Designing a minibinder for a Rhizobium VOC domain protein

How does a small protein grip the exposed edge of a β-strand? Backbone hydrogen bonds can align it, but water competes for them, and the side chains must also suit a surrounding patchwork of charged and nonpolar groups. This is the problem posed by our target, a VOC domain-containing protein from Rhizobium.

Target sequence: MNAAGIGRIILYAHDVDAMVAFYAHHFGFRARSVLGEAMTELTPVEGGTVLLIQKAGDGLTHGQSILELVFDVVDVDDFVTRATERGLAFSPVVQAEGYRYARTTDPNGNTISVSSRAFMPR

Starting binder, 68 residues: SPPVITKEEFARFLAEALAAYEKAVAELKAAGKADEVERLVVANTFKTSAGNTVRIEKQGKIVDTYYN

Computed backbone of the complex, before any changes:
């Protein structure tokens, strides 16, 4: 029996174009939209979960969600260095037990992170 | 962090990509090739004021955008 995986995550954005460009540029997504429709689909170039960016309704507030997206990267320090050169700042890299991670913020104020935990030895 | 692209820039680039697509459609129809419109893909590349490269591909109503 196959467990159902998370296929899509919807991110609500107050500036859809800024959110789409941020994730596509810094985290390697192809953006696809259909003219006349509000949703933009972000498909990861190297595999992983699809993100859907949708315009936030007037009742949704900006700020940190109670969820945090974690991007799996083999070399966190290299990722952070290259991202800094491209204009994205991270918090200082933290050494955890057997892996490293760093945090940043997307244009809507959500905390996100990069982490090498997925690649640590067993 | 500075934006990768502004809303005004994206709107301008998209308008240019749509215009280029419609021109290519008109050229196909004028050449008697209206049956090729469904598979027509038109791509345009732009540079943002932040220095990023944006590629916009249009096929029918589908718009694919690639950053750097």
């Amino acid at each position: 029996m196959n467990a159902a995986g998370i296929g899509r995550i919807i991110l609500y954005a107050h500036d859809v174009d800024a959110m789409v460009a941020f994730y596509a540029h810094h985290f390697g997504f192809r953006a696809r939209s259909v003219l006349g429709e509000a949703m933009t689909e972000l498909t990861p170039v190297e595999g992983g979960t699809v993100l859907l960016i949708q315009k936030a309704g007037d009742g949704l507030t900006h700020g940190q969600s109670i969820l945090e997206l974690v991007f799996d990267v083999v070399d966190v320090d290299d990722f952070v260095t290259r991202a800094t050169e491209r204009g994205l700042a991270f918090s200082p890299v933290v050494q955890a037990e057997g892996y490293r991670y760093a945090r940043t913020t997307d244009p809507n104020g959500n905390t996100i992170s990069v982490s090498s935990r997925a690649f640590m030895p067993r | 962090s500075p934006p990768v692209i502004t809303k005004e820039e994206f709107a301008r680039f998209l308008a240019e990509a749509l215009a280029a697509y419609e021109k290519a459609v008109a050229e196909l129809k004028a050449a008697g090739k209206a049956d090729e419109v469904e598979r027509l893909v038109v791509a345009n590349t732009f540079k943002t004021s932040a220095g990023n490269t944006v590629r916009i591909e249009k096929q029918g109503k589908i718009v694919d955008t690639y950053y750097n």

The binder's third strand pairs with the target backbone at Ala31, Ser33 and Leu35, while other binder residues meet the helix carrying Ala21, Ala24 and His25. Each design is compared with the parent, the best design so far. Every structure and change in binding described here is computed, not measured.

1. Q: What is the predicted impact of p.Thr65Ile on binding strength? A: It increases, and this design becomes the parent. Both residues, in the third strand, make the same backbone hydrogen bond with target Ala31. At target His25, binder Asn52 gains packing and Asn68 loses a hydrogen bond. Isoleucine keeps threonine's strand-friendly branching and adds nonpolar bulk, which may support the strand, though its own contacts do not explain the gain.

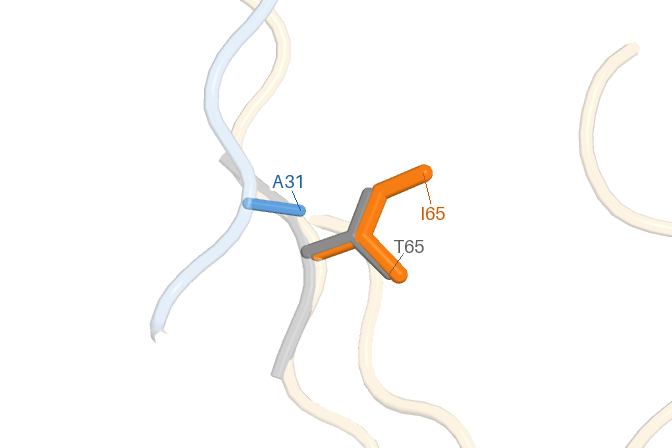
Binder p.Thr65Ile beside Ala31, with the old side chain gray, the new one orange and target residues blue. The close-ups each come from a single predicted structure, whose polar contacts are dashed; the text counts only contacts that most of the models share.

2. Q: What does p.Lys61Val do to the modelled strength of the complex? A: Nothing notable, so Lys61 stays. This loop position keeps its backbone hydrogen bond with target Leu35, and valine adds packing against target Val34. An extra nonpolar contact does not automatically help.

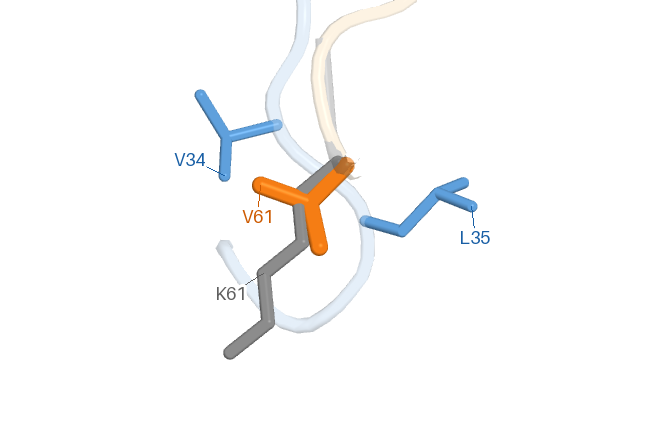
The p.Lys61Val mutation with target Val34 and Leu35.

3. Q: Is p.Asn68Leu predicted to bind better than the parent, worse, or the same? A: About the same, and the parent stands. The terminal asparagine only grazes target His25 and Arg86, whereas leucine hydrogen-bonds to His25 through its backbone. Binder Val4 gains contact with target His26, and binder Asp64 loses its salt bridge to target Arg30. These changes may offset one another.

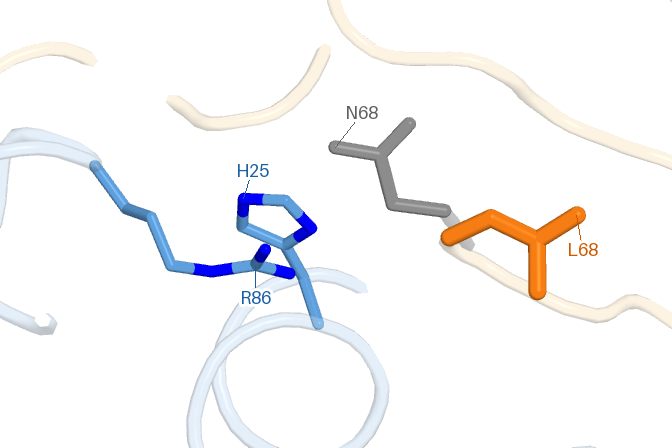
The p.Asn68Leu mutation with target His25 and Arg86.

4. Q: Is p.Ser1Leu a predicted gain-of-affinity mutation? A: No, it reduces affinity, so Ser1 stays. Serine, at the binder's N-terminus, rests against target Leu88 and hydrogen-bonds to the backbone of Ala89. Leucine loses both contacts and merely brushes target Gly87. A small polar residue seems to fit this loop better.

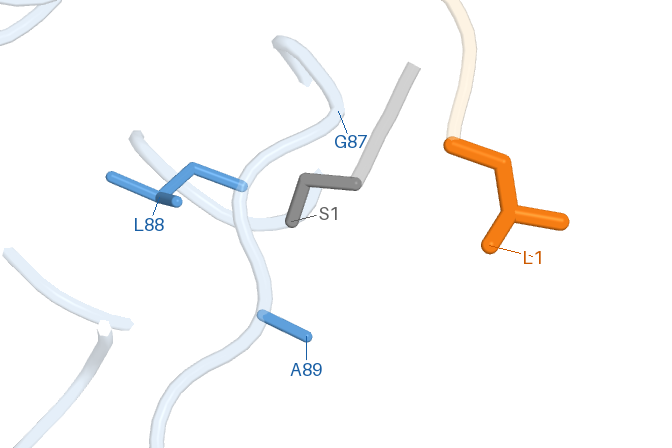
The p.Ser1Leu mutation with target Gly87, Leu88 and Ala89.

5. Q: Is p.Val63Glu expected to strengthen or weaken the complex? A: Neither, and Val63 stays. Glutamate keeps the third strand's backbone hydrogen bond with target Ser33 but gives up valine's packing on Leu35. Binder Lys61 now touches that leucine, perhaps compensating, while binder Asn52 loses its hydrogen bond to target His25.

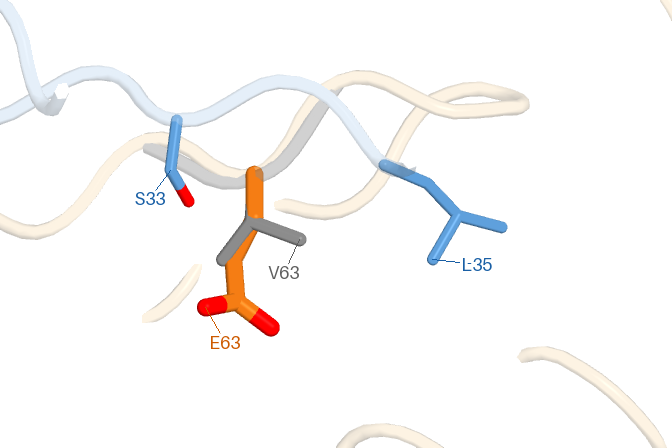
The p.Val63Glu mutation with target Ser33 and Leu35.

6. Q: How does p.Lys58Arg affect predicted binding strength? A: It increases, and this design, carrying Ile65 and Arg58, becomes the parent. From the second strand, lysine scarcely reaches target Leu35, but arginine lies against it. Binder Leu18 also gains contact with Leu35, and Val4 with target His26, although Asp64 loses its salt bridge to target Arg30. Both side chains are positive, so arginine's reach and broad, flat tip probably matter more than charge.

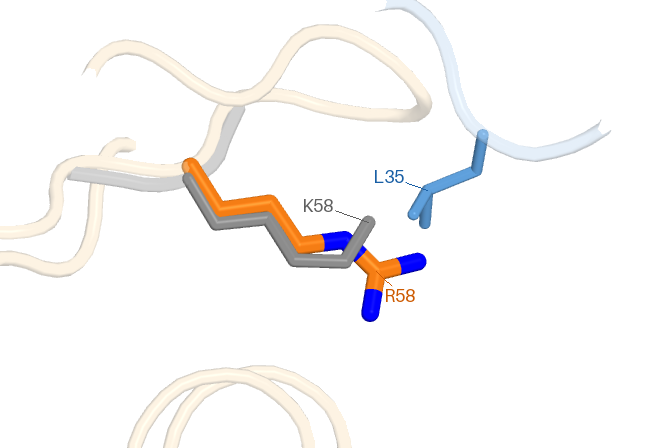
The p.Lys58Arg mutation with target Leu35.

7. Q: What does p.Val63Ile do to the computed strength of the complex? A: Little, so the parent is unchanged. Isoleucine retains both the backbone bond with target Ser33 and the packing on Leu35. Binder Leu18 and Arg58 lose touch with Leu35 while Lys61 gains it, so the extra carbon appears to rearrange the packing without improving it.

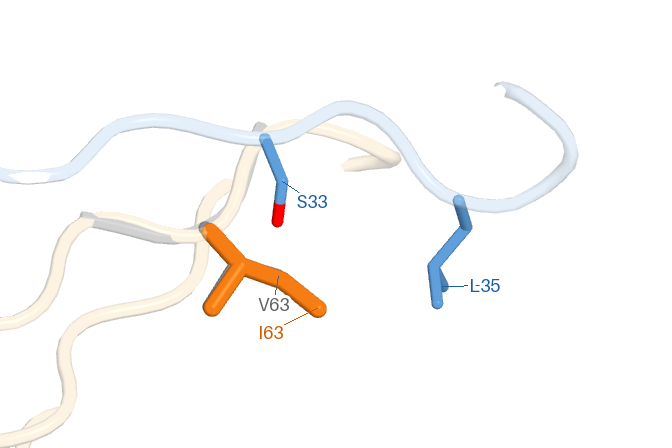
The p.Val63Ile mutation with target Ser33 and Leu35.

8. Q: Does p.Val63Ser bind better, worse or the same in the prediction? A: Worse, and Val63 stays. The backbone bond with target Ser33 survives, but positions 18, 58 and 63 all lose contact with target Leu35, and Val4 leaves target His26. Lys61 packing on Leu35 and a restored salt bridge from Asp64 to target Arg30 do not compensate. Since glutamate is tolerated in an earlier parent, serine's small size may matter more than its polarity.

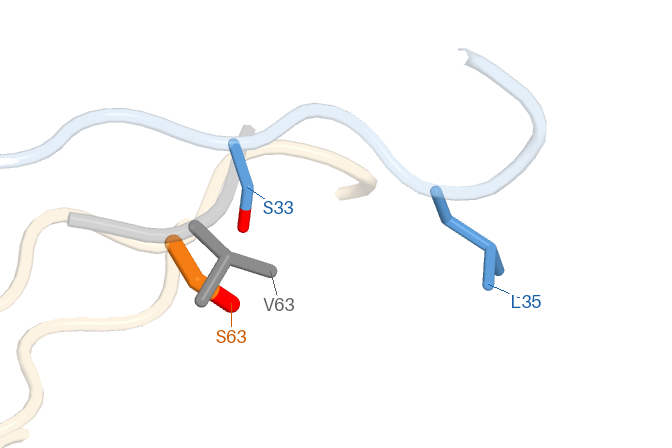
The p.Val63Ser mutation with target Ser33 and Leu35.

9. Q: Does p.Leu18Met raise the expected affinity? A: No, it is essentially unchanged, and Leu18 stays. Leucine reaches target Leu35 from the binder's first helix, whereas flexible methionine makes no stable target contact. This one contact seems dispensable while Arg58 and Val63 remain against Leu35.

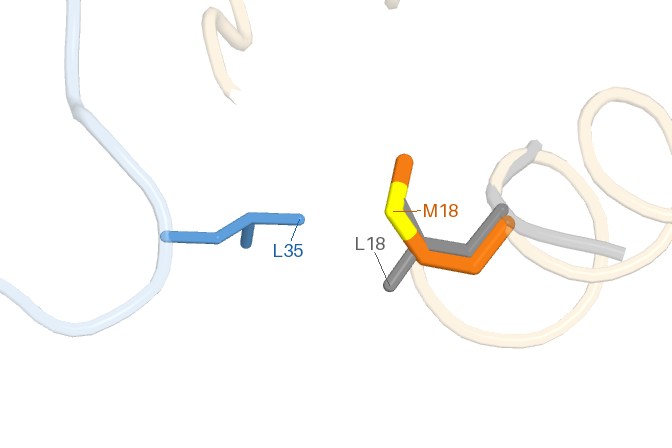
The p.Leu18Met mutation with target Leu35.

10. Q: Does p.Ile65Val strengthen or weaken the modelled complex? A: It weakens it, so Ile65 stays. The backbone bond with target Ala31 persists, and the contacts offer no explanation. Valine is nonpolar but about the size of the original threonine, suggesting that bulk matters here.

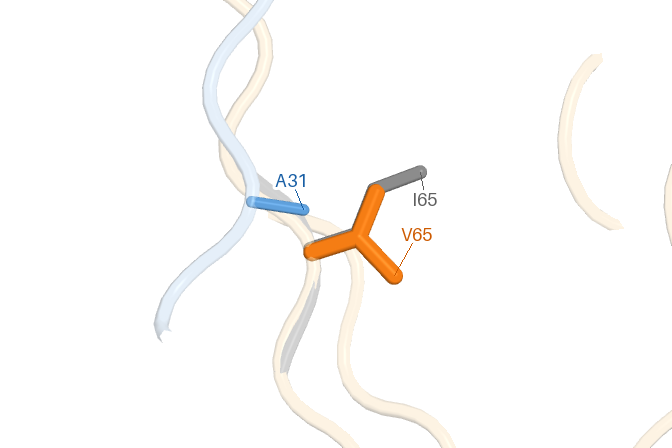
The p.Ile65Val mutation with target Ala31.

11. Q: What is the computed impact of p.Lys7Phe on binding strength? A: It decreases, and Lys7 stays. This lysine in the first helix forms a salt bridge with target Asp15. Phenylalanine cannot pair with a carboxylate that way and finds no lasting contact instead, so the lost charge pair is the likely cause.

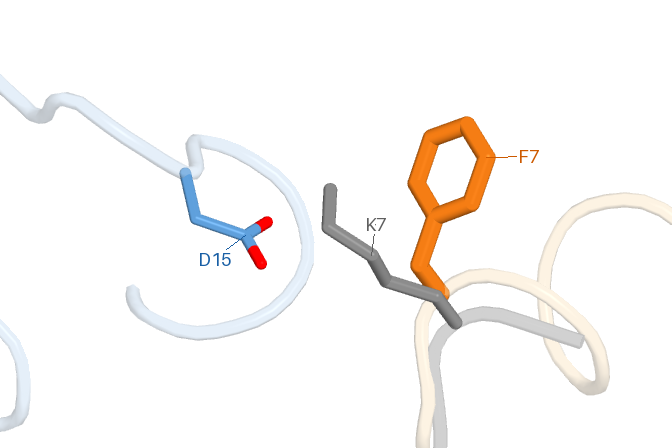
The p.Lys7Phe mutation with target Asp15.

12. Q: What does p.Pro2Asn do to the predicted strength of the complex? A: Nothing appreciable, so Pro2 stays. Proline, in the N-terminal loop, has only a glancing contact with target Gly87. Asparagine, which has the backbone NH that proline lacks, forms a backbone hydrogen bond with it. Binder Val4 meanwhile loses contact with target His26, possibly cancelling any benefit.

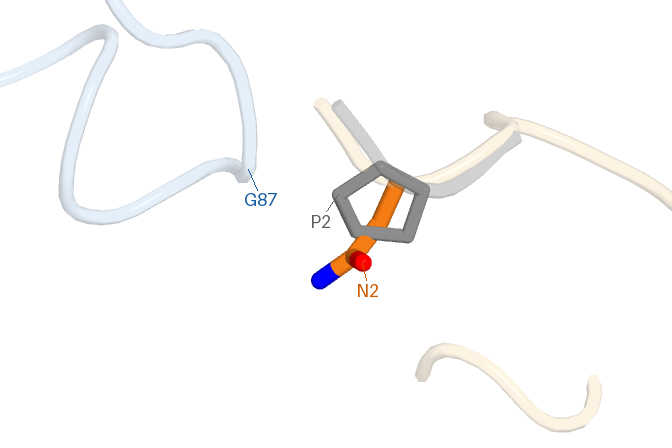
The p.Pro2Asn mutation with target Gly87.

13. Q: Is p.Arg58His modelled as better than the parent, worse, or the same? A: Far worse, and Arg58 stays. Arginine packs against target Leu35, but with histidine the binder cannot be placed reliably, so its contacts are unknown. Shorter than arginine or lysine and mostly uncharged, histidine may lack the reach or charge this position needs.

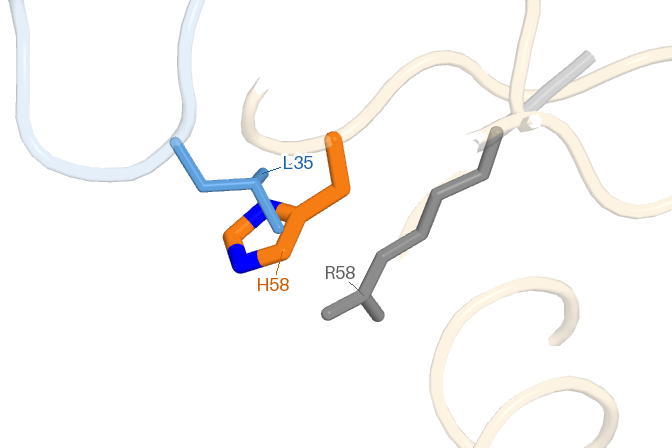
The p.Arg58His variant, laid onto the parent's pose, with target Leu35.

14. Q: Is p.Ile65Met predicted to gain affinity? A: No, affinity is about the same, and Ile65 stays. The backbone bond with target Ala31 again holds. Methionine is unbranched yet matches isoleucine, while the smaller threonine and valine fall short, which points to nonpolar bulk more than branching.

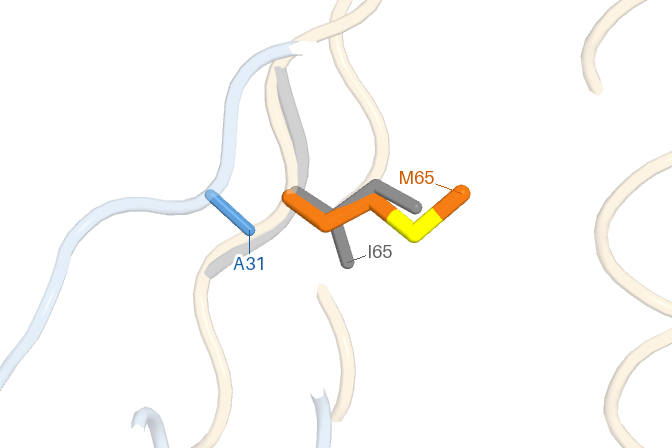
The p.Ile65Met mutation with target Ala31.

15. Q: Should we expect p.Tyr67Val to strengthen or weaken the complex? A: It is predicted to weaken it greatly, so Tyr67 stays. From the third strand, tyrosine covers target Ala21, Ala24 and His25; valine reaches only the latter two. Binder Val4 also loses target His26, and Lys7 its salt bridge to target Asp15. The large ring probably helps seat the binder against the helix.

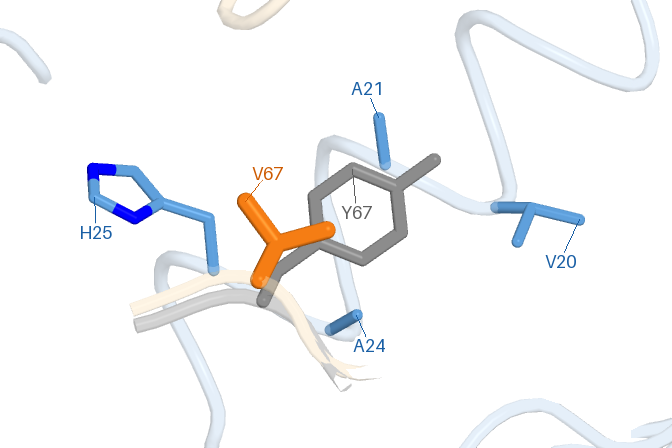
The p.Tyr67Val mutation with target Val20, Ala21, Ala24 and His25.

16. Q: How does p.Tyr67Phe change predicted binding strength? A: It decreases, and Tyr67 stays. Phenylalanine covers the same target residues, Ala21, Ala24 and His25, so the contacts do not account for the loss. The ring seems to supply much of what valine lacks, but the hydroxyl apparently contributes too.

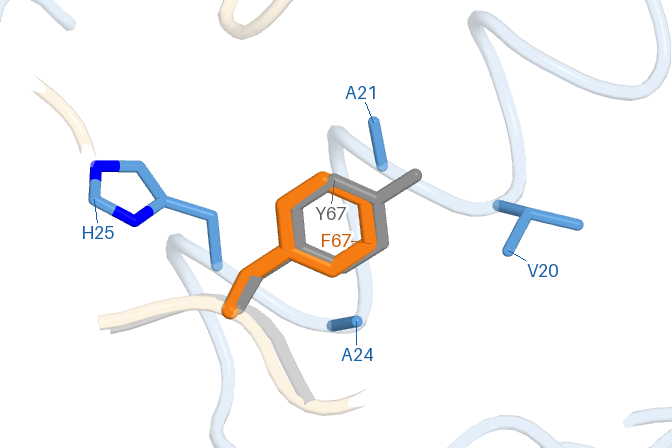
The p.Tyr67Phe mutation with target Val20, Ala21, Ala24 and His25.

The best design overall is p.Lys58Arg + p.Thr65Ile. It has a confidently modelled interface and is predicted to bind far better than the starting binder.

Final sequence: SPPVITKEEFARFLAEALAAYEKAVAELKAAGKADEVERLVVANTFKTSAGNTVRIERQGKIVDIYYN

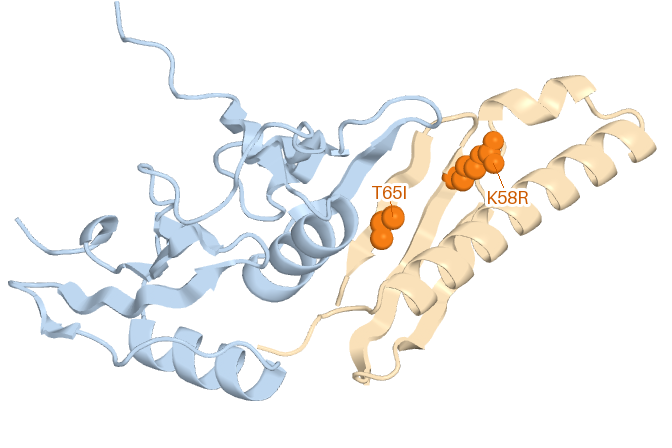
The final complex, with the target pale blue, the binder pale orange and the side chains that differ from the start as orange spheres.

What, then, does this target want? The predictions favor backbone pairing from binder positions 61, 63 and 65 to target Leu35, Ser33 and Ala31, with a sizeable nonpolar residue, isoleucine or methionine, at 65. Around target Leu35, they favor arginine at 58 and valine or isoleucine at 63. Tyrosine at 67 suits the target helix, lysine at 7 pairs with target Asp15, and serine at 1 fits the loop at target Leu88 and Ala89. The substitutions tried at 2, 18, 61 and 68 make little difference.

Above all, the predictions argue against histidine at 58 and valine at 67. They also disfavor phenylalanine at 7 or 67, leucine at 1, serine at 63, and the smaller threonine or valine at 65.